# Designing a minibinder against a Hyphomicrobiales thioesterase

Target thioesterase: MAVEARRLEPVDGVFGIAAASRVLIETLPSWMQELGLLVEAVEAGRPASAPPDWQPGAIVRLPFSVRLARGGIVCSQALMAAADTAMALACAAVWNGQRPTSAVDQTIHFLRPANVDILADARIVRIGRNTVFGRVSLSSAVDGREIGMVSTAYAIL

Starting minibinder: SKEELKEAAKKQFKKRSRETAERVFKSLQLAYKRYKKKKSFSSNDSQVKDLKIILEVYEKYLKERKS

Every structure and binding outcome described here is a computational prediction, not a measurement.

## Helices 1 and 2 and the target surfaces around I25 and R67

Step 1 makes the substitution Q12L in binder helix 1, where the glutamine rests against target I25. The sequence containing Q12L is predicted to bind more tightly and becomes the best design so far. Leucine reaches target S21 and L24 as well as I25, which suggests that this largely nonpolar patch suits an aliphatic side chain better than an amide.

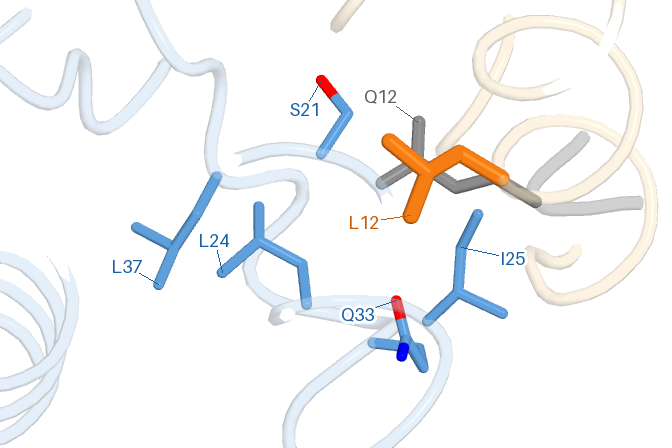
Q12L, with the old side chain in gray, the new one in orange and target residues, including S21, L24 and I25, in blue. The close-ups each come from a single predicted structure, whose polar contacts are dashed; the text counts only contacts that most of the models share.

Step 2 tries L30A in helix 2, at a leucine with no lasting target contact. Judged against the best design so far, the variant's predicted hold is neither firmer nor looser, so L30 stays. Alanine finds no partner either, probably because the position lies outside the core of the interface.

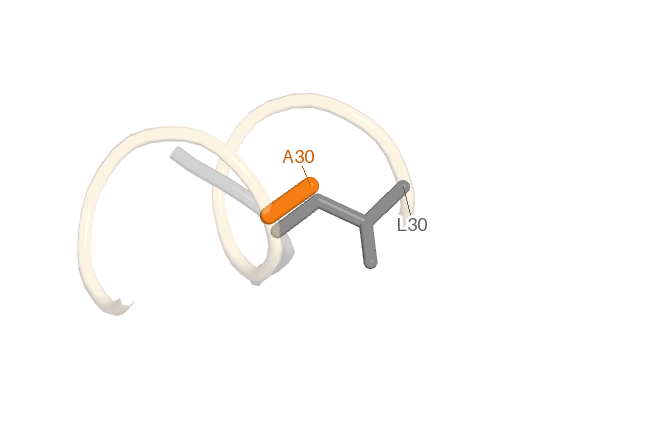
L30A, with no target residue near enough to be drawn.

Step 3 pairs R23D in helix 2 with Q47N in helix 3. Binder R23 lies against target S65 and hydrogen-bonds to the target backbone at E34, while binder Q47 bonds to that backbone at E40. With these substitutions the modelled hold tightens, and both are kept. D23 forms a salt bridge with target R67 and a hydrogen bond with target S65, whereas N47 only grazes target I17. Reversing a positive charge beside an arginine is a plausible cause, though neither substitution is tested alone.

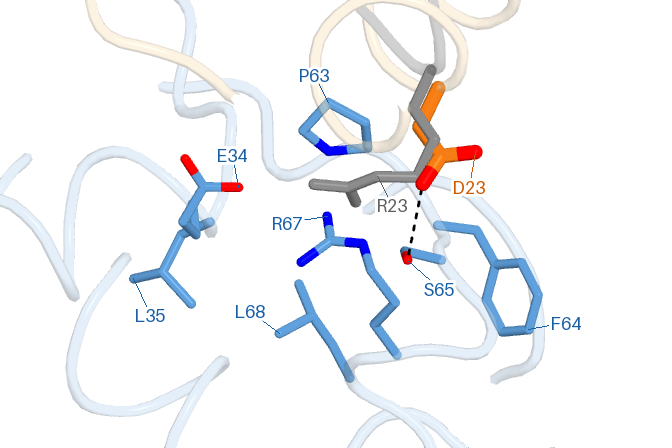
R23D among target E34, P63, S65 and R67.

Step 4 combines A8I, Y35Q and S43N, one in each helix. Binder A8 skims target A18, S21, R22 and I25, Y35 hydrogen-bonds to target E40, and S43 has no stable partner. Of the best design so far and this variant, the better predicted binder is the variant, so all three carry forward. I8 packs against the residues that alanine only skims, Q35 retains a bond to target E40, and N43 brushes target P47. Fuller packing at position 8 may help, but its share cannot be separated from the others.

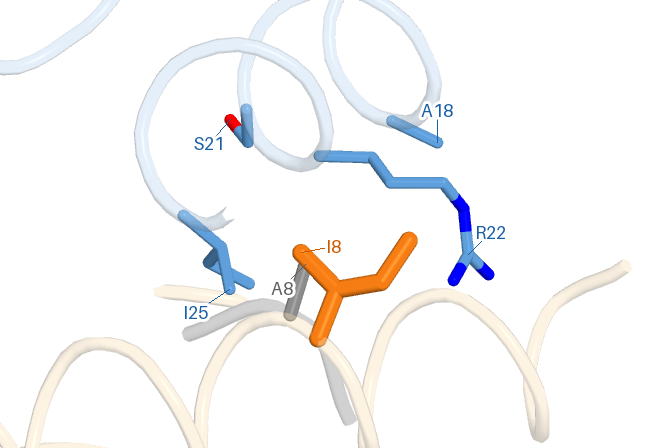
A8I facing target A18, S21, R22 and I25.

Step 5 tries K15M in helix 1, where the lysine lies along target I25 and Q33. The sequence containing K15M is expected to bind with about the same tightness, and K15 stays. Methionine covers the same residues, so the contact seems to depend on a long side chain more than on charge.

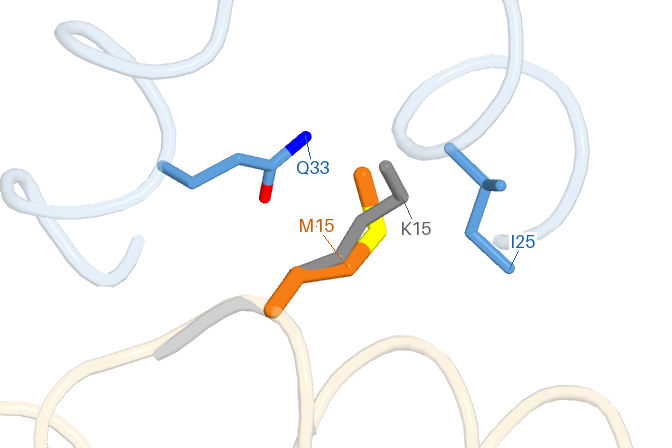
K15M beside target I25 and Q33.

## The target helix from I17 to I25

Step 6 makes L5V, L30I and L51K. Binder L5 sits against target A18, L30 just reaches target R61 and D117, and L51 in helix 3 rests on target I17 and E40. Judged against the best design so far, the variant's computed hold is far looser, and it is dropped. K51 gains a salt bridge with target E40 but leaves target I17, and binder R34 loses its own bridge to that glutamate. V5 scarcely reaches target A18, and I30 has no regular contact. The new charge pair probably fails to repay the lost nonpolar packing.

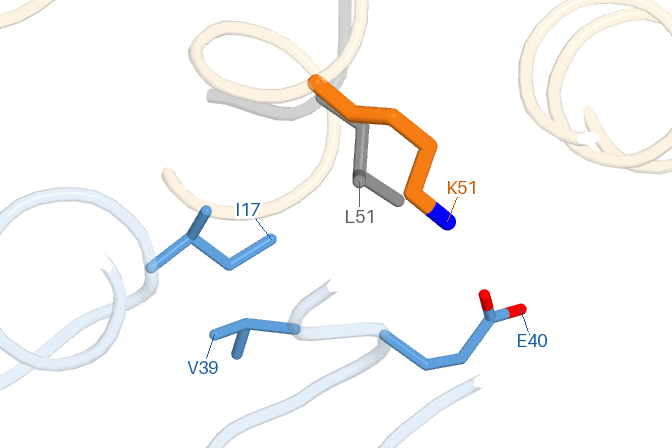
L51K with target I17, V39 and E40.

Step 7 introduces L5M and L12Y in helix 1, where the leucines contact target A18 and I25 respectively. With this pair the predicted hold loosens sharply, and both leucines stay. M5 still meets target A18. Y12 contacts target L24 and I25 and hydrogen-bonds to the backbone of target L37, but binder I8 comes away from target I25. The bulky ring may disturb neighboring packing, although methionine could also contribute.

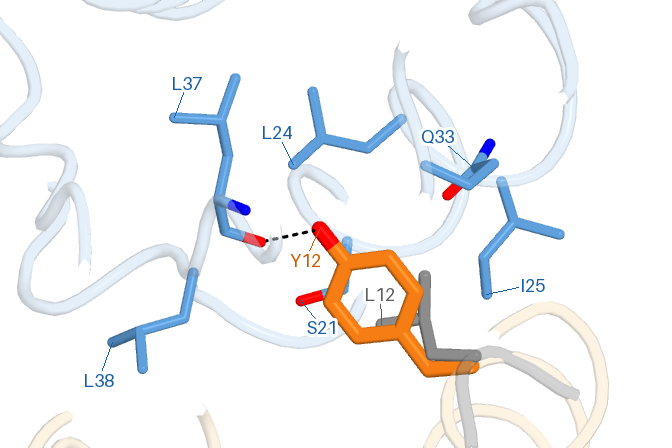
L12Y near target L24, I25 and L37.

## The polar surfaces around target R67, R22 and D117

Step 8 joins E19I in helix 2 with S42H in helix 3. Binder E19 lightly touches target R67, and S42 has no consistent contact. Of the two designs, the best design so far is by far the better predicted binder, and it stays. The variant cannot be placed reliably on the target, so no contacts explain the result. Removing an acid near target R67 is only one possible cause.

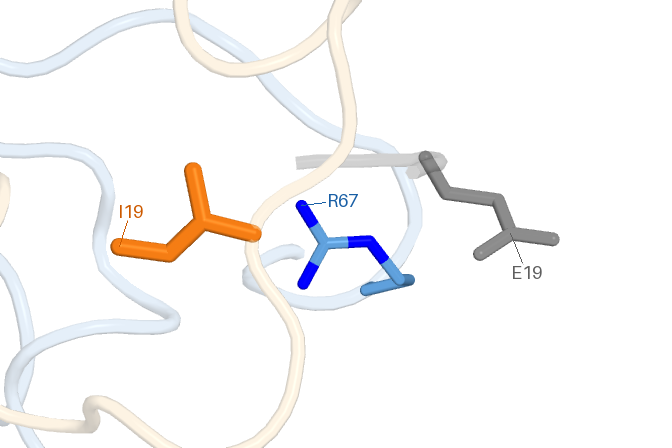
E19I near target R67, with the variant laid onto the earlier design's pose.

Step 9 makes E4Q, D23F and Q35V. Binder E4 forms a salt bridge with target R22, D23 bonds to target S65 and R67, and Q35 hydrogen-bonds to target E40. The sequence containing all three is predicted to bind more loosely and is set aside. F23 lies against target P63 and S65, V35 lies against target E40, and Q4 has no regular partner. Nonpolar packing appears to be a poor replacement for these polar links taken together.

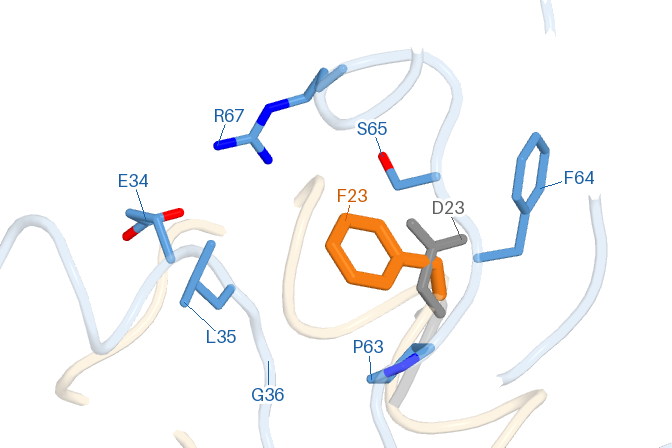
D23F among target P63, S65 and R67.

Step 10 tries E4D alone, shortening the helix 1 acid that pairs with target R22. Judged against the best design so far, the modelled hold is neither firmer nor looser, and E4 stays. D4 no longer makes the salt bridge, which suggests that this pairing adds little, as is common for charges exposed to water.

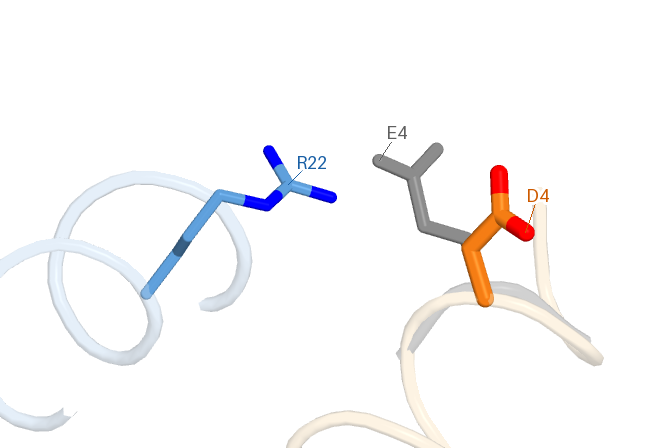
E4D beside target R22.

Step 11 makes T20I in helix 2, where the threonine hydrogen-bonds to target E34 and R67. With T20I the computed hold loosens, so T20 remains. Isoleucine touches both residues but cannot hydrogen-bond to them, and binder D23 loses its salt bridge with target R67. The hydroxyl probably helps organize this polar cluster.

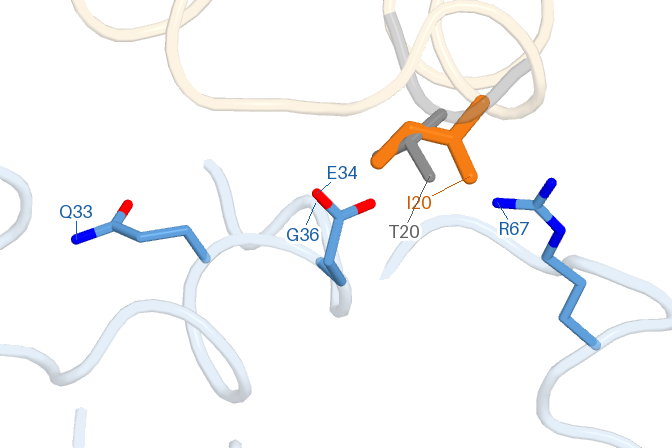
T20I with target Q33, E34, G36 and R67.

Step 12 combines S27D, K38G and S42Q. Binder S27 in helix 2 rests on target P63 and hydrogen-bonds to target D117, loop residue K38 grazes target E43 and I59, and S42 has no settled contact. Of the two designs, the better predicted binder is the best design so far, which is retained. D27 packs against target R61 and P63 but brings a negative charge close to target D117, while G38 and Q42 lack steady partners. Repulsion in place of a hydrogen bond is a likely cost, and glycine may also slacken the loop.

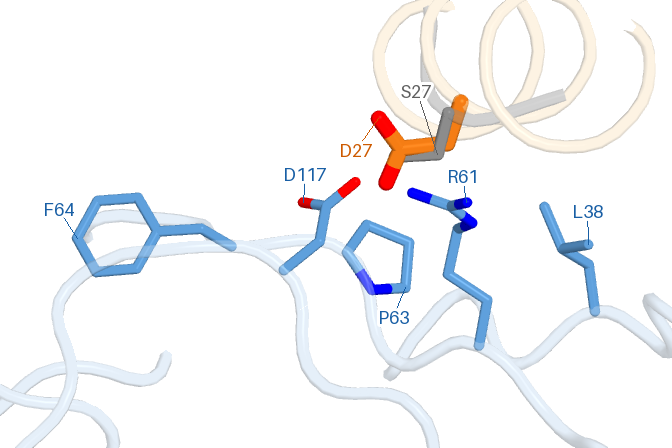
S27D near target R61, P63 and D117.

## The binder loops and the target strand around E40

Step 13 makes E4Q, L5Q and R16L. Binder E4 pairs with target R22 and L5 contacts target A18. R16, in the loop after helix 1, hydrogen-bonds to the target backbone at Q33 and L37. The sequence containing these substitutions is expected to bind more loosely and is not kept. Q4 gives up the salt bridge, Q5 still meets target A18, and L16 only brushes target Q33 and E34. Since the bridge seems dispensable in step 10, the lost arginine bonds are a likelier cause, though L5Q may share the cost.

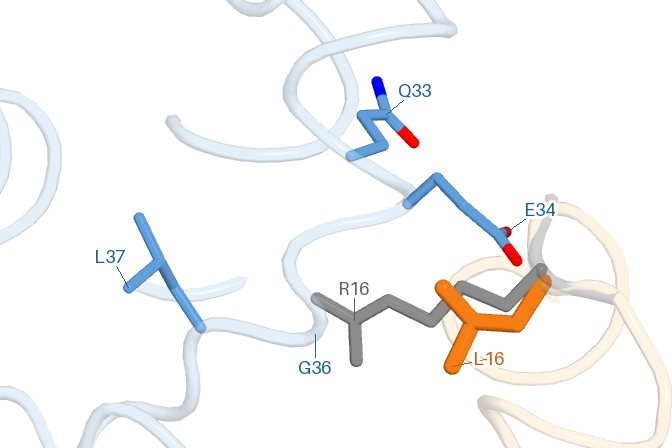
R16L with target Q33, E34, G36 and L37.

Step 14 tries N47W in helix 3. At this stage the asparagine nestles against target I17 and A41 and hydrogen-bonds to the backbone of target V42. Judged against the best design so far, the variant's predicted hold is looser, and N47 stays. W47 instead packs against and bonds to target E40. The binder shifts, and helix 1 loses some packing on target A18, R22 and I25. Tryptophan is probably too large for the asparagine's niche.

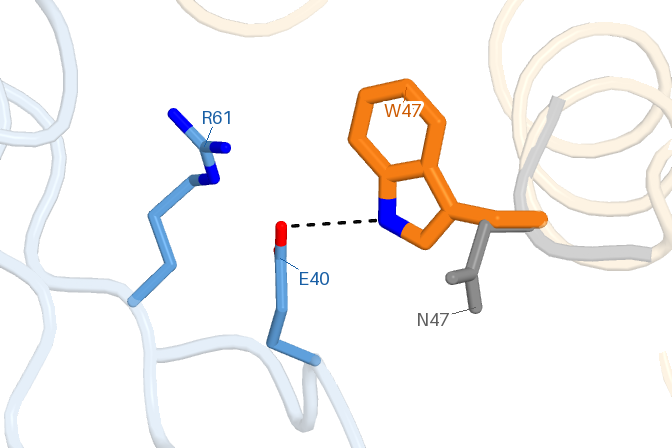
N47W near target E40 and R61, with the old binder laid onto the new pose.

Step 15 brings together E19D, A31E and F41Q. Binder A31 in helix 2 sits against target E40 and R61, while E19 and loop residue F41 make glancing contact with target R67 and S49 respectively. With these substitutions the modelled hold loosens greatly, and none is kept. E31 forms a salt bridge with target R61 but lies close to the like charge of target E40, which loses its bridge to binder R34. D19 remains marginal and Q41 has no stable contact. Crowding and repulsion at position 31 are plausible causes, but are not isolated here.

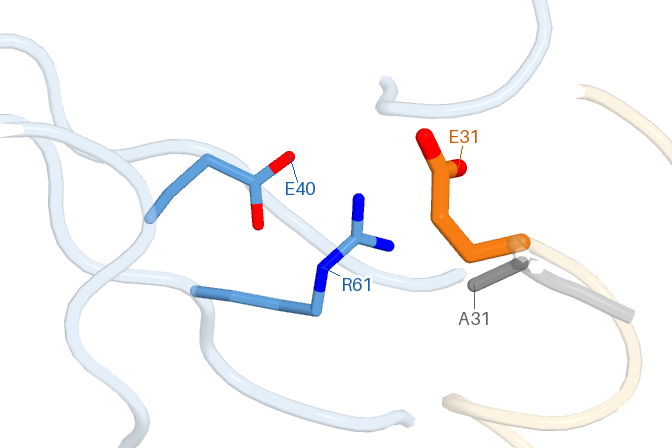
A31E with target E40 and R61, with the old binder laid onto the new pose.

Step 16 makes F41D alone, replacing the loop phenylalanine that skims target S49. Of the two designs, the better predicted binder is the variant, which becomes the best design so far. D41 settles against target P47, binder N43 meets target E43, and binder E19 gains a salt bridge with target R67. A small polar residue may let the loop sit better than a little-used aromatic ring does, though the contacts show no specific role for its charge.

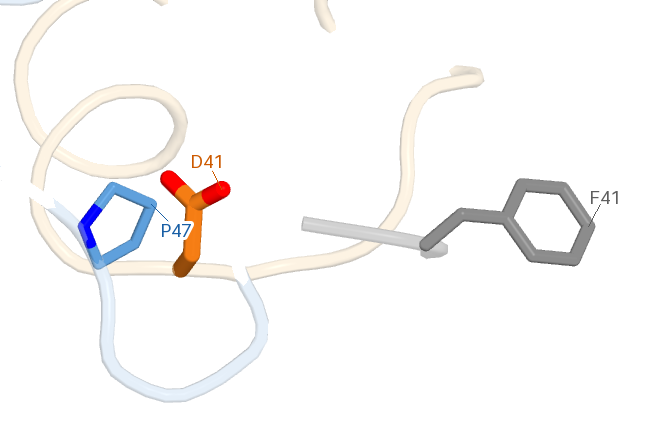
F41D beside target P47, with the old binder laid onto the new pose.

## The helix faces against target I25 and E40

Step 17 pairs I8Y with L12I in helix 1. Binder I8 covers target A18, S21, R22 and I25, and L12 contacts target S21 and I25. The sequence containing both is predicted to bind about as tightly as before, so I8 and L12 stay. Y8 covers the same patch, and I12 keeps target I25. Position 8 seems to have room for a ring, although the two effects could offset each other.

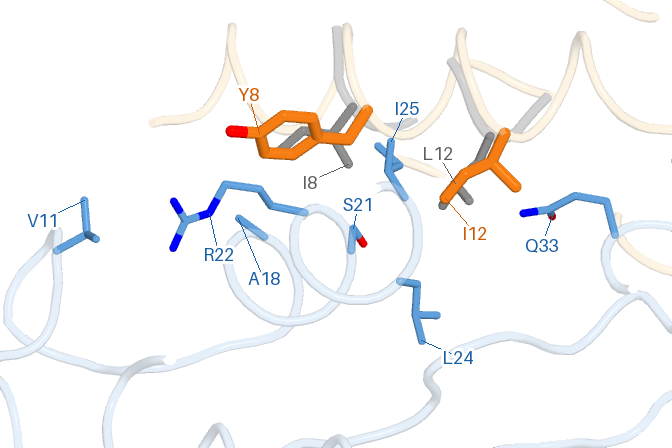
I8Y and L12I facing target A18, S21, R22 and I25.

Step 18 tries A31S, at the helix 2 alanine lying against target E40 and R61. Judged against the best design so far, the computed hold is looser, and A31 stays. S31 hydrogen-bonds to target E40, while binder Q35 moves from that residue's side chain to its backbone. The new hydroxyl may simply compete for a partner that is already engaged.

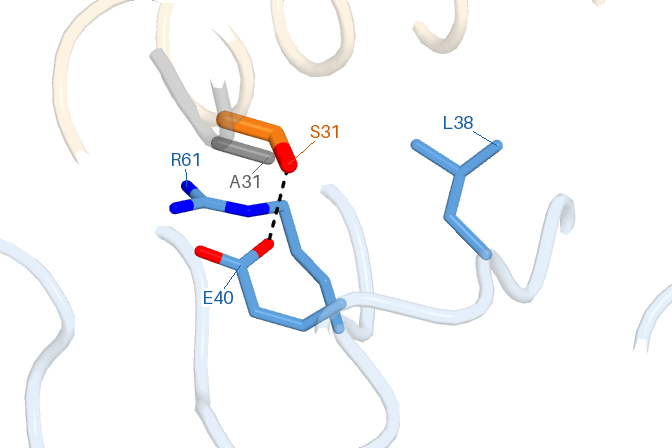
A31S with target L38, E40 and R61.

Step 19 makes K11P in helix 1, where the lysine leans on target I25. With K11P the predicted hold loosens, and K11 remains. Proline still touches target I25, but binder I8 loses its packing on target R22. Proline lacks the backbone NH needed for helical hydrogen bonding, so it probably distorts the helix.

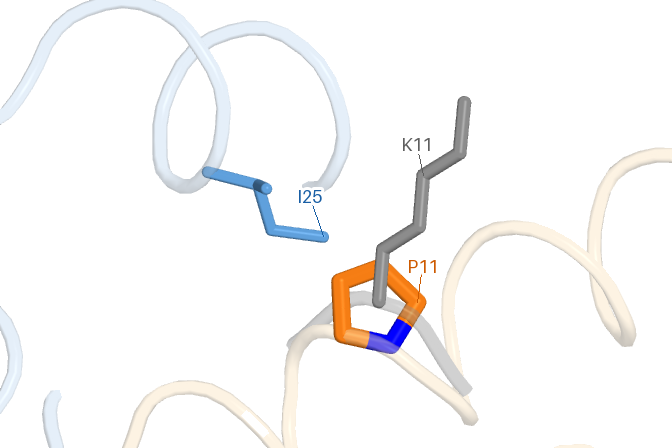
K11P beside target I25.

## The whole interface

The best design overall carries A8I, Q12L, R23D, Y35Q, F41D, S43N and Q47N. It is predicted to bind far better than the starting design, and its interface is modelled with confidence.

Final minibinder: SKEELKEIAKKLFKKRSRETAEDVFKSLQLAYKRQKKKKSDSNNDSNVKDLKIILEVYEKYLKERKS

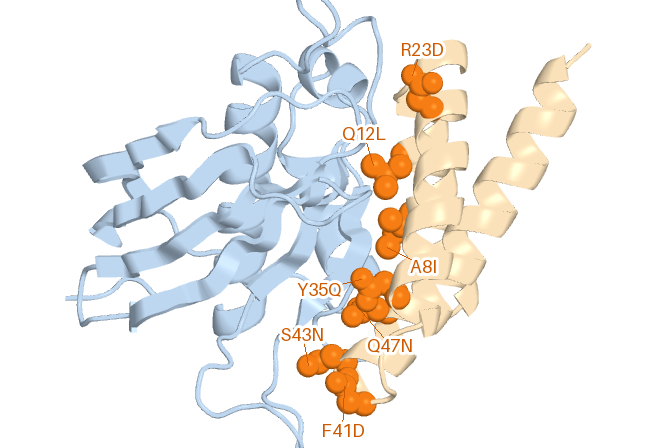
The final complex, with the target in pale blue, the binder in pale orange and side chains that differ from the start as orange spheres.

Along the target helix from I17 to I25, the predictions favor nonpolar cover: leucine at binder position 12, a sizeable side chain such as isoleucine at 8, and probably the original leucines at 5 and 51. Around target Q33, E34 and R67 they favor polar partners, with arginine at binder position 16 bonding to the target backbone, a hydroxyl at 20 and an acid at 23, perhaps supported by binder E19. Farther along the binder, they favor serine at 27 facing target D117, and alanine at 31 leaving room for R34 and Q35 to engage target E40. Compact polar residues suit the following loop and helix 3, namely aspartate at 41 and asparagine at 47.

Binder positions 4, 15 and 30 tolerate the single substitutions tried. The predictions argue against proline within helix 1, a nonpolar residue at 20, even a small polar one at 31, and a bulky ring at 47. Less directly, because these come only in combinations, they also disfavor tyrosine at 12, lysine at 51, nonpolar replacements at 16, 19 and 23, and acids placed beside target D117 or E40.